# Nanobody substitutions against a Sphingomonas metallopeptidase domain protein

The target is an M10 family metallopeptidase C-terminal domain-containing protein from Sphingomonas, possibly a single domain of it.

Target sequence: MSLSSFGEASVGTYNGNHKSQTINASNKADSIFARGGDDTVYANGGDDQAWGGHGHDIVYGGGGNDTLRGGEGNNADEGNDALYGEAGNDTLIGERGNDFLDGGDGDDQLIGGEGDDTLVGGAGADNFAFYPGWGPAGNDRILDFTSGEDTLDLRVYQLSQADVVITSSGSDSLVAVDVNGDGLADFQITLVGASSPVWSDFLLV

Starting nanobody (VHH): QVQLVESGGGLVQPGRSLRLSCAASGYIFIFSYMAWYRQAPGKQRELVASIVRDTRINYADSVKGRFTISRDNGKNTVYLQMNSLKPEDTAVYYCNVNGNNYWGQGTQVTVSS

Computed backbone of the complex, before any changes:
């Protein structure tokens, strides 16, 4: 469970198996590997790291500055995961699948990954980042984007404004992104119910 | 899967009020985002109001100042207080949770003399 507090922070390590489980970690900094199955993880307090693994997982960060991942990296077996940062400044990474990410309170970083993800920043100044490495980003939806507070982070692609097309669709704003310069959008971000974002909301380089 | 039960609609005269409610059930996740949409005959479903927990509330321009969204987190229930109703508000009203594709039967609101 945890090591001695002399010279080290207390760190719990929790290893699941390939069946659906509930993992209830400590209120200290923990590392949680839920593995296969459809798991539910409560990381609780402390600055935690949690991997849902394979399957459709639900991960709660709790308090502290947590790092939550839906999968196990470049795994081909995708799950549609739900990640809840809750309190603190959290990093949520959906990876593959159609994931639901809720940053909660605090200044959070949300990375949907591959697939059609649904993102809620919550309270605070949140960073919605779009990274390669899990396959094509689909059509992600941000349900509560707040211009002037939240950020659309595309820096990994080193874009210009000409690579980003912003349009309106009903009450939504659509952000189409061309990451390889071929003139065709490679993915789209829907800002649900939001007025058009301004360029200061973007990080392109 | 999520089950959504909208209620509180009816036939009312212009200028009157209605209060809609939507209970979400059969789902054990936190409902971070709750919203009301409406669909008039021959029109697309449109966002009316949304709320993230108790921090971020958004209203369509056509309803600002007349409608109020609220929620009871203990009951997984979202409400829409609709004041100063107009014939243009006539529609079937639906709730939505977390932006998903599950929709209830909706509740009909008809505003006419």
């Amino acid at each position: 469970m945890s090591l001695s507090s002399f010279g080290e922070a207390s760190v719990g390590t929790y290893n699941g198996n390939h069946k659906s489980q509930t993992i209830n970690a400590s209120n200290k900094a923990d590392s949680i590997f839920a593995r296969g199955g459809d798991d539910t993880v409560y990381a609780n307090g402390g600055d935690d790291q949690a991997w849902g693994g394979h399957g459709h997982d639900i991960v709660y960060g709790g308090g502290g500055n947590d790092t939550l991942r839906g999968g196990e990296g470049n795994n081909a077996d995708e799950g549609n995961d739900a990640l809840y940062g809750e309190a603190g400044n959290d990093t949520l990474i959906g990876e593959r699948g159609n994931d639901f990410l809720d940053g909660g309170d605090g200044d959070d970083q949300l990375i949907g990954g591959e697939g059609d993800d649904t993102l809620v920043g919550g309270a605070g100044a949140d960073n919605f980042a779009f990274y390669p490495g899990w396959g094509p980003a689909g059509n992600d939806r941000i349900l509560d984007f707040t211009s002037g507070e939240d950020t659309l982070d595309l820096r990994v692609y080193q874009l210009s404004q000409a690579d980003v097309v912003i349009t309106s669709s009903g009450s939504d704003s659509l952000v189409a992104v061309d990451v390889n310069g071929d003139g065709l959008a490679d993915f789209q971000i829907t800002l649900v119910g939001a007025s058009s974002p301004v360029w200061s909301d973007f990080l392109l380089v | 899967q999520v089950q959504l039960v909208e209620s509180g609609g009816g036939l009312v005269q212009p200028g009157r009020s209605l209060r809609l409610s939507c209970a979400a059930s059969g789902y054990i996740f936190i409902f971070s985002y709750m919203a009301w949409y409406r669909q008039a005959p021959g029109k697309q479903r449109e966002l009316v109001a949304s709320i993230v927990r108790d921090t971020r509330i958004n209203y369509a321009d056509s309803v600002k100042g007349r409608f109020t969204i609220s929620r009871d987190n203990g009951k997984n229930t979202v409400y829409l207080q609709m004041n100063s109703l107009k014939p243009e508000d006539t529609a079937v009203y639906y709730c939505n949770v977390n932006g998903n594709n599950y929709w209830g039967q909706g509740t009909q609101v008809t505003v006419s003399s």

The target site combines strand residues, including Tyr60, Tyr84, Phe100, Asp102, Val120 and Arg141, with loops bearing Leu143 and the acidic Asp144, Glu149 and Asp150. Numbering is sequential along each chain and follows no antibody scheme.

Structures and binding changes alike are computed by a predictive model, and none is measured. Each mutant is built on, and compared with, the best nanobody so far, called the working design.

## p.Val52His

With p.Val52His in CDR2, the nanobody is predicted to bind worse. Valine rests against target Val120 and Asp144, whereas histidine keeps Val120 and hydrogen-bonds to target Asp102. Meanwhile, binder Arg53 loses its salt bridge to Asp102 and binder Ser32 loses its packing, suggesting that the ring crowds its neighbours.

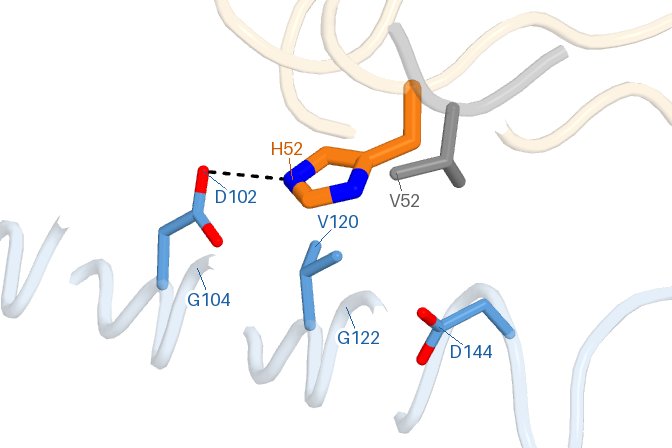
Position 52 in p.Val52His, with the old side chain gray, the new one orange, and target residues including Asp102, Val120 and Asp144 blue. These views use one predicted model apiece and draw its polar contacts as dashes; the text counts only contacts that most of the models share.

## p.Ser32Tyr and p.Asn58Arg

The mutant carrying p.Ser32Tyr and p.Asn58Arg ranks far lower. In the working design, CDR1 Ser32 sits against target Phe100 and hydrogen-bonds to Asp102, while CDR2 Asn58 bonds to the backbone of target Gly193. Both replacements add bulk, but no reliable complex emerges to show which matters.

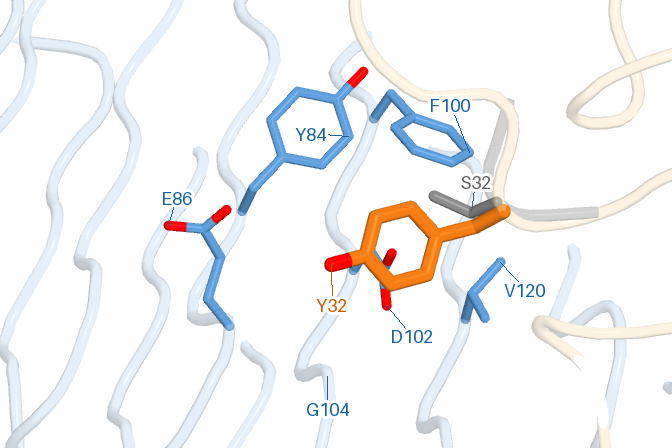
p.Ser32Tyr laid onto the earlier pose, with target Tyr84, Phe100 and Asp102.

## p.Tyr33Trp

In CDR1, p.Tyr33Trp is predicted to improve binding. Tyrosine touches only target Leu143. Tryptophan keeps that contact, reaches target Val192 and hydrogen-bonds to the Leu143 backbone. The broad indole and its NH donor seem to suit a hydrophobic patch with an accessible carbonyl. This mutant becomes the working design.

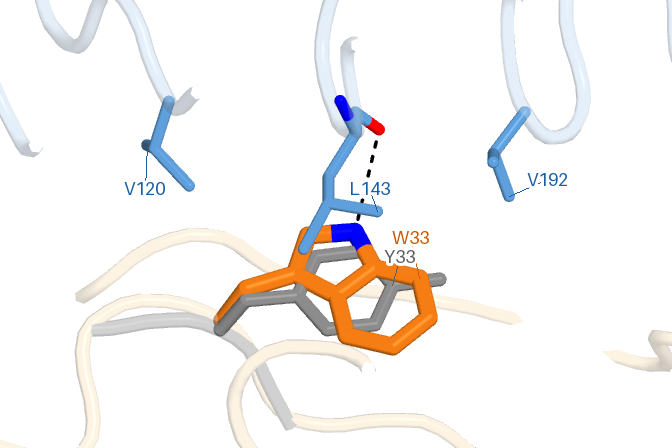
p.Tyr33Trp with target Val120, Leu143 and Val192.

## p.Phe29Leu and p.Arg56Thr

Predicted affinity is lower with p.Phe29Leu and p.Arg56Thr. In the working design, CDR1 Phe29 lies against target Ile58 and Ala82. CDR2 Arg56 forms salt bridges with target Asp144, Glu149 and Asp150, and hydrogen-bonds to Thr146 and nearby backbone. Neither replacement holds a steady contact, although binder Ile57 now touches Asp144. The lost charge is a plausible cause, but the pair does not isolate it.

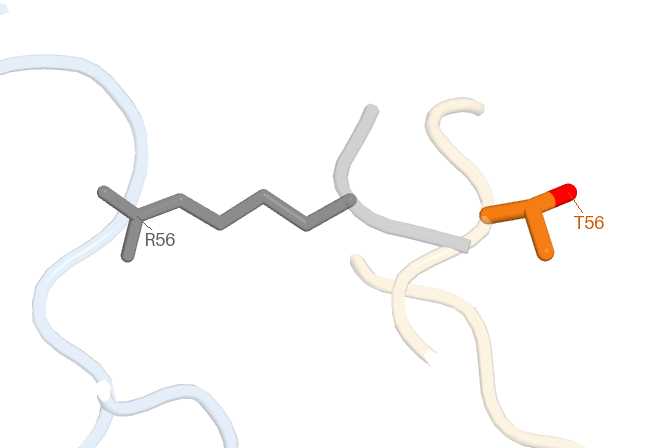
p.Arg56Thr, with the old binder laid onto the new pose and no target residue near enough to draw.

## p.Ser32Asp

The p.Ser32Asp mutant comes out far behind in the prediction. Serine's hydroxyl bonds to target Asp102, whereas aspartate would set one negative charge beside another. The model cannot place this mutant with confidence, so repulsion is an inference.

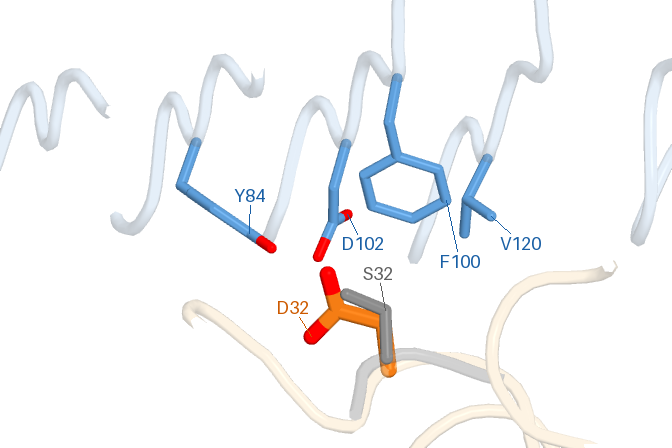
p.Ser32Asp laid onto the earlier pose, with target Phe100, Asp102 and Val120.

## p.Ser32His and p.Arg56Leu

Together, p.Ser32His and p.Arg56Leu are predicted to impair binding severely, and the binding geometry becomes uncertain. Histidine puts a ring where serine fits against target Phe100 and Asp102. Leucine cannot supply arginine's salt bridges to the target's acidic loop. Either change could be responsible.

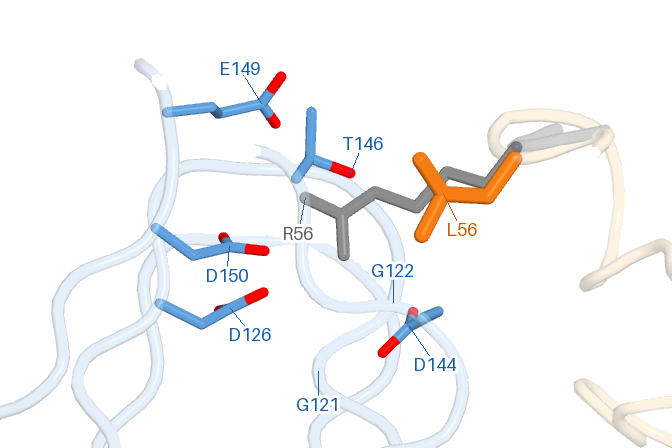
p.Arg56Leu laid onto the earlier pose, with target Asp144, Glu149 and Asp150.

## p.Ser32Phe

On its own, p.Ser32Phe ranks far lower and yields no dependable complex. Phenylalanine cannot make serine's hydrogen bond to target Asp102 and probably needs more room than exists beside target Phe100.

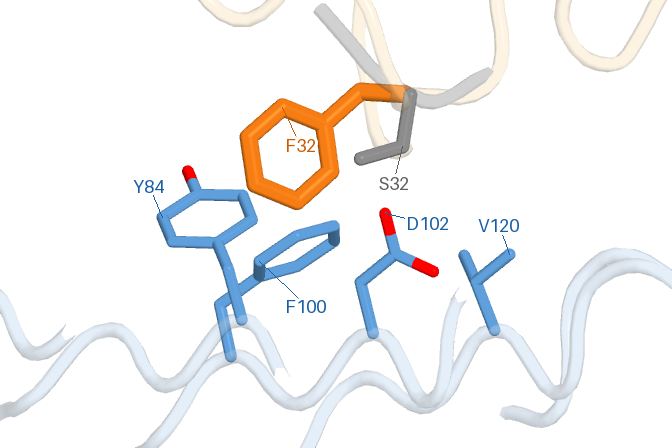
p.Ser32Phe laid onto the earlier pose, with target Tyr84, Phe100 and Asp102.

## p.Arg56Ile and p.Gly99Trp

Combining p.Arg56Ile with p.Gly99Trp gives a much lower predicted affinity. Isoleucine removes the charge facing the target's acidic loop. Tryptophan adds bulk in CDR3, where the glycine backbone hydrogen-bonds to target Arg141. Without a trustworthy structure, their effects cannot be separated.

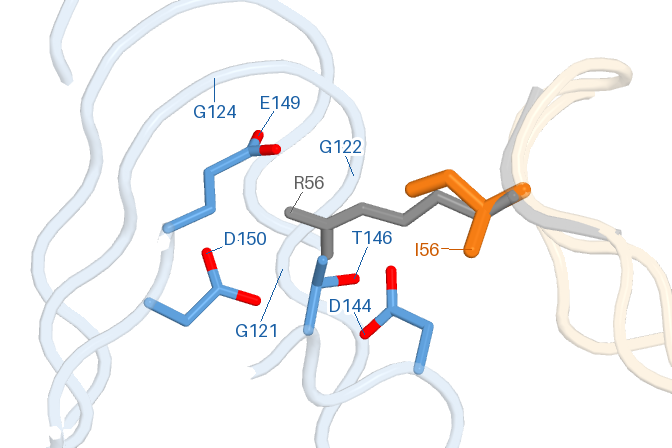
p.Arg56Ile laid onto the earlier pose, with target Asp144, Thr146, Glu149 and Asp150.

## p.Gly99Asp

Predicted binding is essentially unchanged by p.Gly99Asp. Glycine's backbone bond to target Arg141 gives way to a salt bridge with the same residue and a contact with target Leu143. The exchange may simply be even, since burying a charge has its own cost. The working design keeps glycine.

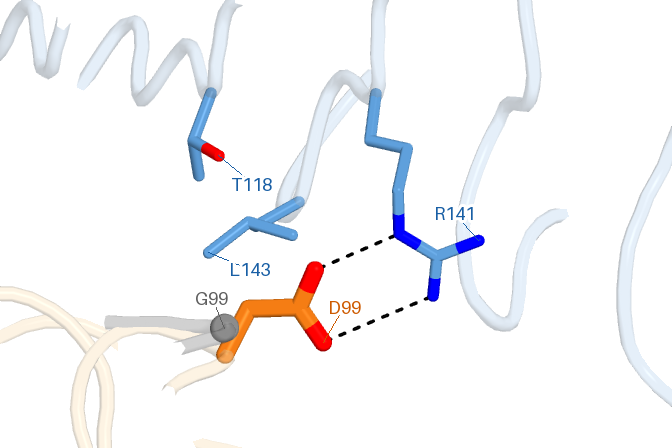
p.Gly99Asp with target Thr118, Arg141 and Leu143.

## p.Ile30Val and p.Arg53Pro

The mutant with p.Ile30Val and p.Arg53Pro is predicted to bind far worse, with no credible docking arrangement. CDR1 Ile30 leans on target Tyr60 and Tyr84, and valine offers less surface. Proline removes the Arg53 salt bridge to target Asp102 and may distort CDR2. That is the more drastic chemistry, though neither change is tested alone.

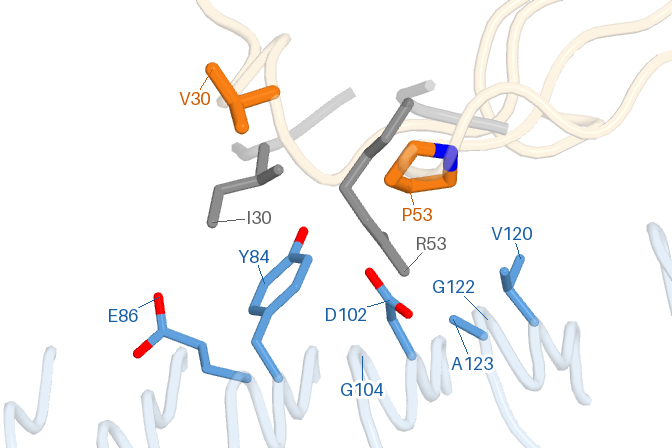
p.Arg53Pro and p.Ile30Val laid onto the earlier pose, with target Tyr84, Glu86 and Asp102.

## p.Trp33Phe and p.Gly99Ser

With p.Trp33Phe and p.Gly99Ser, the nanobody falls far behind in the prediction and has no well-defined placement. Phenylalanine lacks the donor that tryptophan offers the target Leu143 backbone. Serine replaces the glycine bonded to target Arg141. Tyrosine at 33 and aspartate at 99 each allow a complex, so the known contacts do not explain a drop this large.

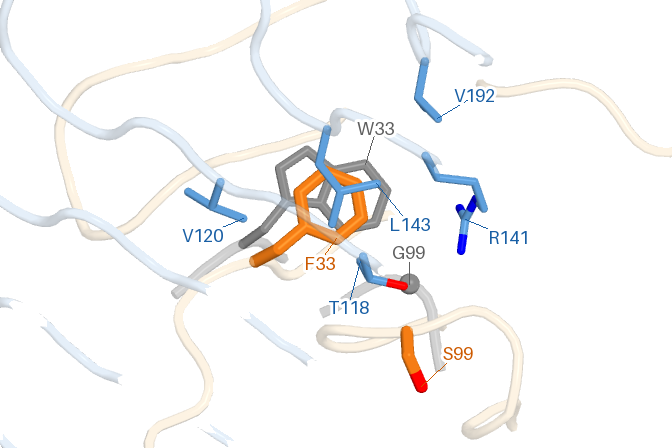
p.Trp33Phe and p.Gly99Ser with target Arg141, Leu143 and Val192.

## p.Arg56Lys

The p.Arg56Lys mutant is predicted to bind better. Lysine preserves the salt bridges to target Asp144, Glu149 and Asp150, along with hydrogen bonds to Thr146 and the Gly122 and Asp144 backbone. It drops the bond to target Gly124. No new contact explains the gain, though the compact ammonium group may fit this pocket more easily. Lys56 joins Trp33 in the working design.

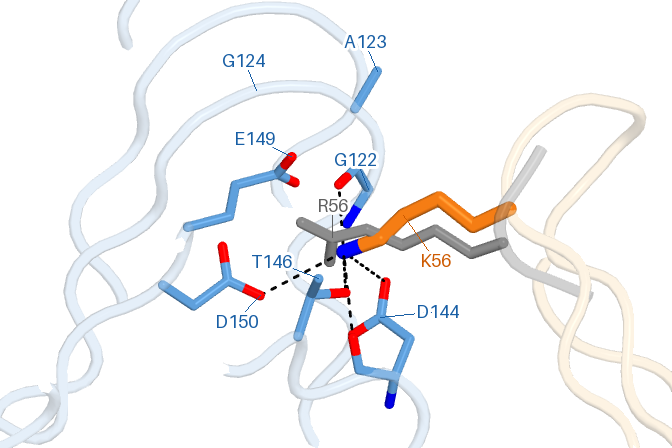
p.Arg56Lys with target Gly122, Asp144, Thr146, Glu149 and Asp150.

## p.Ser32Ile

Introducing p.Ser32Ile lowers predicted affinity. Isoleucine still touches target Phe100 and Asp102 and adds Tyr84, but gives up serine's hydrogen bond. Binder Lys56 also loses its bridge to target Glu149. The extra hydrophobic contact apparently does not compensate for a bulkier, nonpolar group beside Asp102.

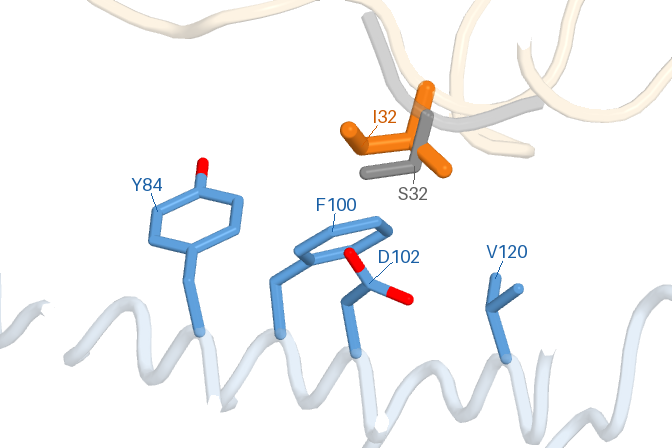
p.Ser32Ile with target Tyr84, Phe100 and Asp102.

## p.Lys56Tyr

The p.Lys56Tyr mutant ranks much lower, and the model settles on no reliable complex. A neutral aromatic ring cannot reproduce lysine's salt bridges to target Asp144, Glu149 and Asp150. As a lone substitution, it supports the inference that this pocket needs a slender, positive side chain.

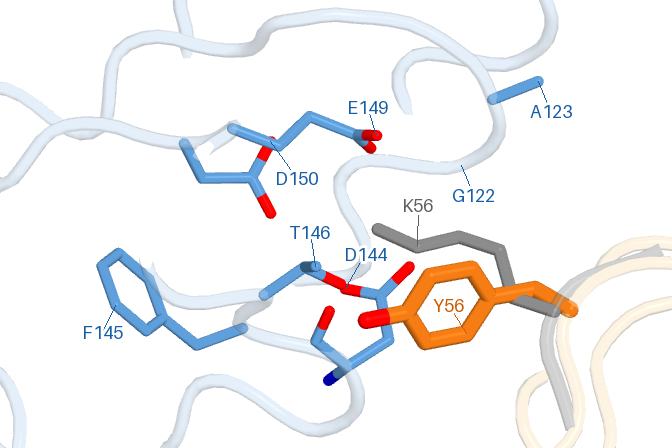
p.Lys56Tyr laid onto the earlier pose, with target Asp144, Glu149 and Asp150.

## p.Ser32Thr

With p.Ser32Thr, the nanobody comes out behind in the prediction. Threonine retains serine's contacts, including the hydrogen bond to target Asp102, and also touches target Val120. The bridge from binder Lys56 to target Glu149 disappears. A hydroxyl is thus not sufficient, and even an added methyl may crowd this position.

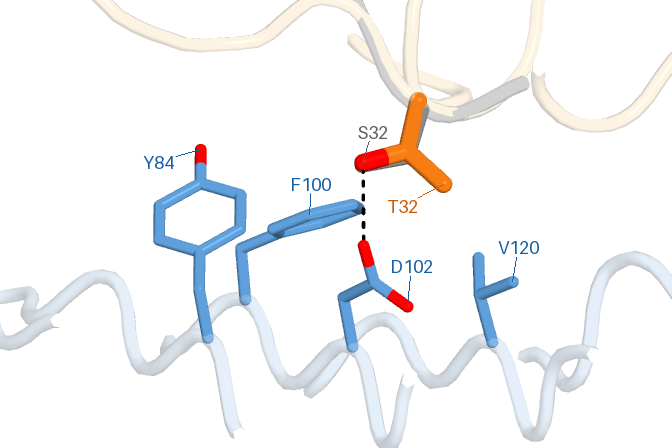
p.Ser32Thr with target Phe100, Asp102 and Val120.

## p.Arg53Lys

In CDR2, p.Arg53Lys is predicted to impair binding. Arginine pairs with target Asp102, while lysine pairs with target Asp105 instead. Charge is conserved, so the partner or the geometry probably matters, with arginine's longer reach and flat guanidinium better suited to Asp102.

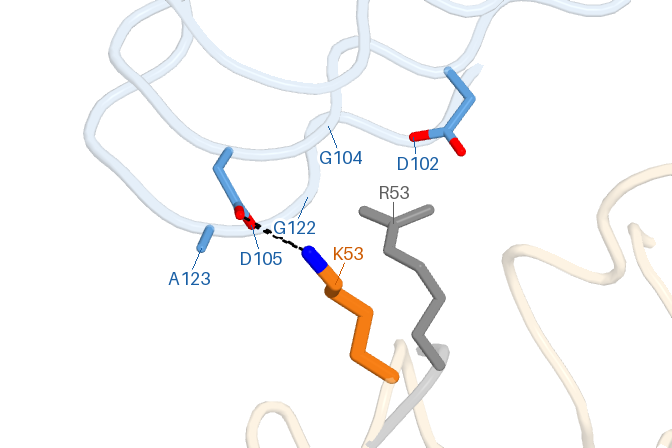
p.Arg53Lys with target Asp102 and Asp105.

## p.Phe29Pro and p.Ile30Arg

The mutant bearing p.Phe29Pro and p.Ile30Arg comes out ahead in the prediction. In the working design, Phe29 only grazes target Tyr84, whereas proline nestles against both Ile58 and Tyr84. Arg30 keeps isoleucine's packing with target Tyr60 and Tyr84, loses the backbone hydrogen bond to Tyr84, and gains a salt bridge to target Glu86. Binder Tyr27 now reaches target Ile58.

Loop shape and the new charge pair may both contribute. The bridge from binder Lys56 to target Glu149 is lost here too, so that loss alone is unlikely to explain the results at position 32. Both substitutions enter the working design.

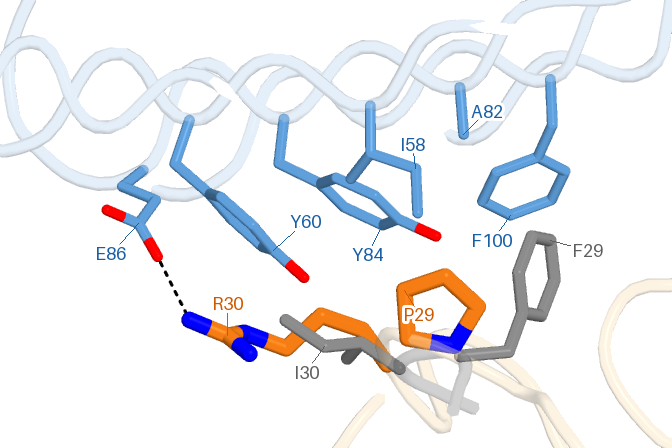
p.Ile30Arg and p.Phe29Pro with target Ile58, Tyr60, Tyr84 and Glu86.

## p.Arg30Phe and p.Arg53Gln

Predicted affinity is far lower with p.Arg30Phe and p.Arg53Gln, and no convincing complex forms. Neither replacement can maintain its arginine's salt bridge, from position 30 to target Glu86 or from 53 to target Asp102. Earlier designs dock with uncharged Ile30, which points tentatively to position 53, though phenylalanine's bulk could also matter.

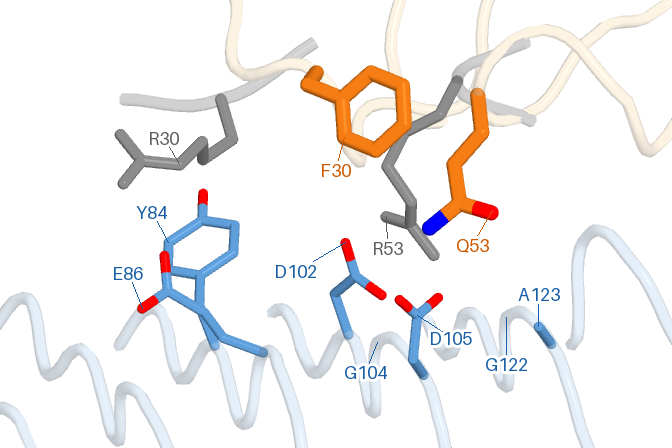
p.Arg53Gln and p.Arg30Phe laid onto the earlier pose, with target Tyr84, Glu86 and Asp102.

## The resulting design and what the target favors

The best design carries p.Phe29Pro, p.Ile30Arg, p.Tyr33Trp and p.Arg56Lys. It is predicted to bind far better than the starting nanobody, with a confidently modelled interface.

Final sequence: QVQLVESGGGLVQPGRSLRLSCAASGYIPRFSWMAWYRQAPGKQRELVASIVRDTKINYADSVKGRFTISRDNGKNTVYLQMNSLKPEDTAVYYCNVNGNNYWGQGTQVTVSS

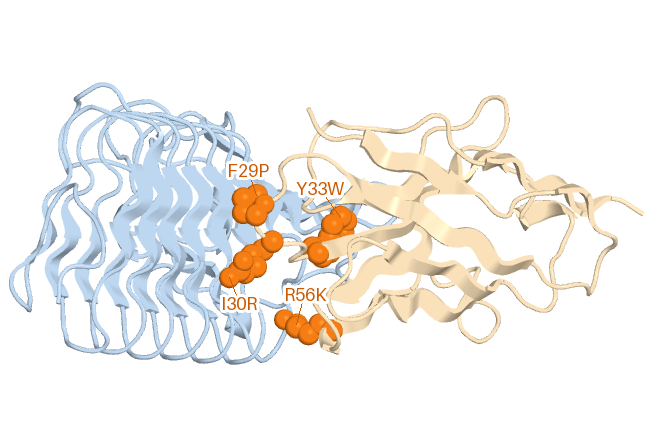
The whole final complex, with the target pale blue, the binder pale orange and side chains that differ from the start as orange spheres.

The predictions favor positive side chains matched to the target's acidic groups: lysine at binder position 56 for Asp144 and Asp150, and arginine at 53 for Asp102. In CDR1, they favor serine at 32 beside target Phe100 and Asp102, and tryptophan at 33 against target Leu143 and Val192. Pro29 and Arg30 are favored as a pair, covering target Ile58, Tyr60 and Tyr84 and reaching Glu86.

Compact Val52 suits target Val120. Binder Asn58 and Asn98 add contacts with target Gly193 and Phe100, though their individual importance is untested. Position 99 accepts glycine or aspartate beside target Arg141.

The predictions argue against anything larger than serine or acidic at 32, histidine at 52, and loss of charge at 53 or 56. They also caution against treating arginine and lysine as interchangeable, because each of these two sites prefers a different one.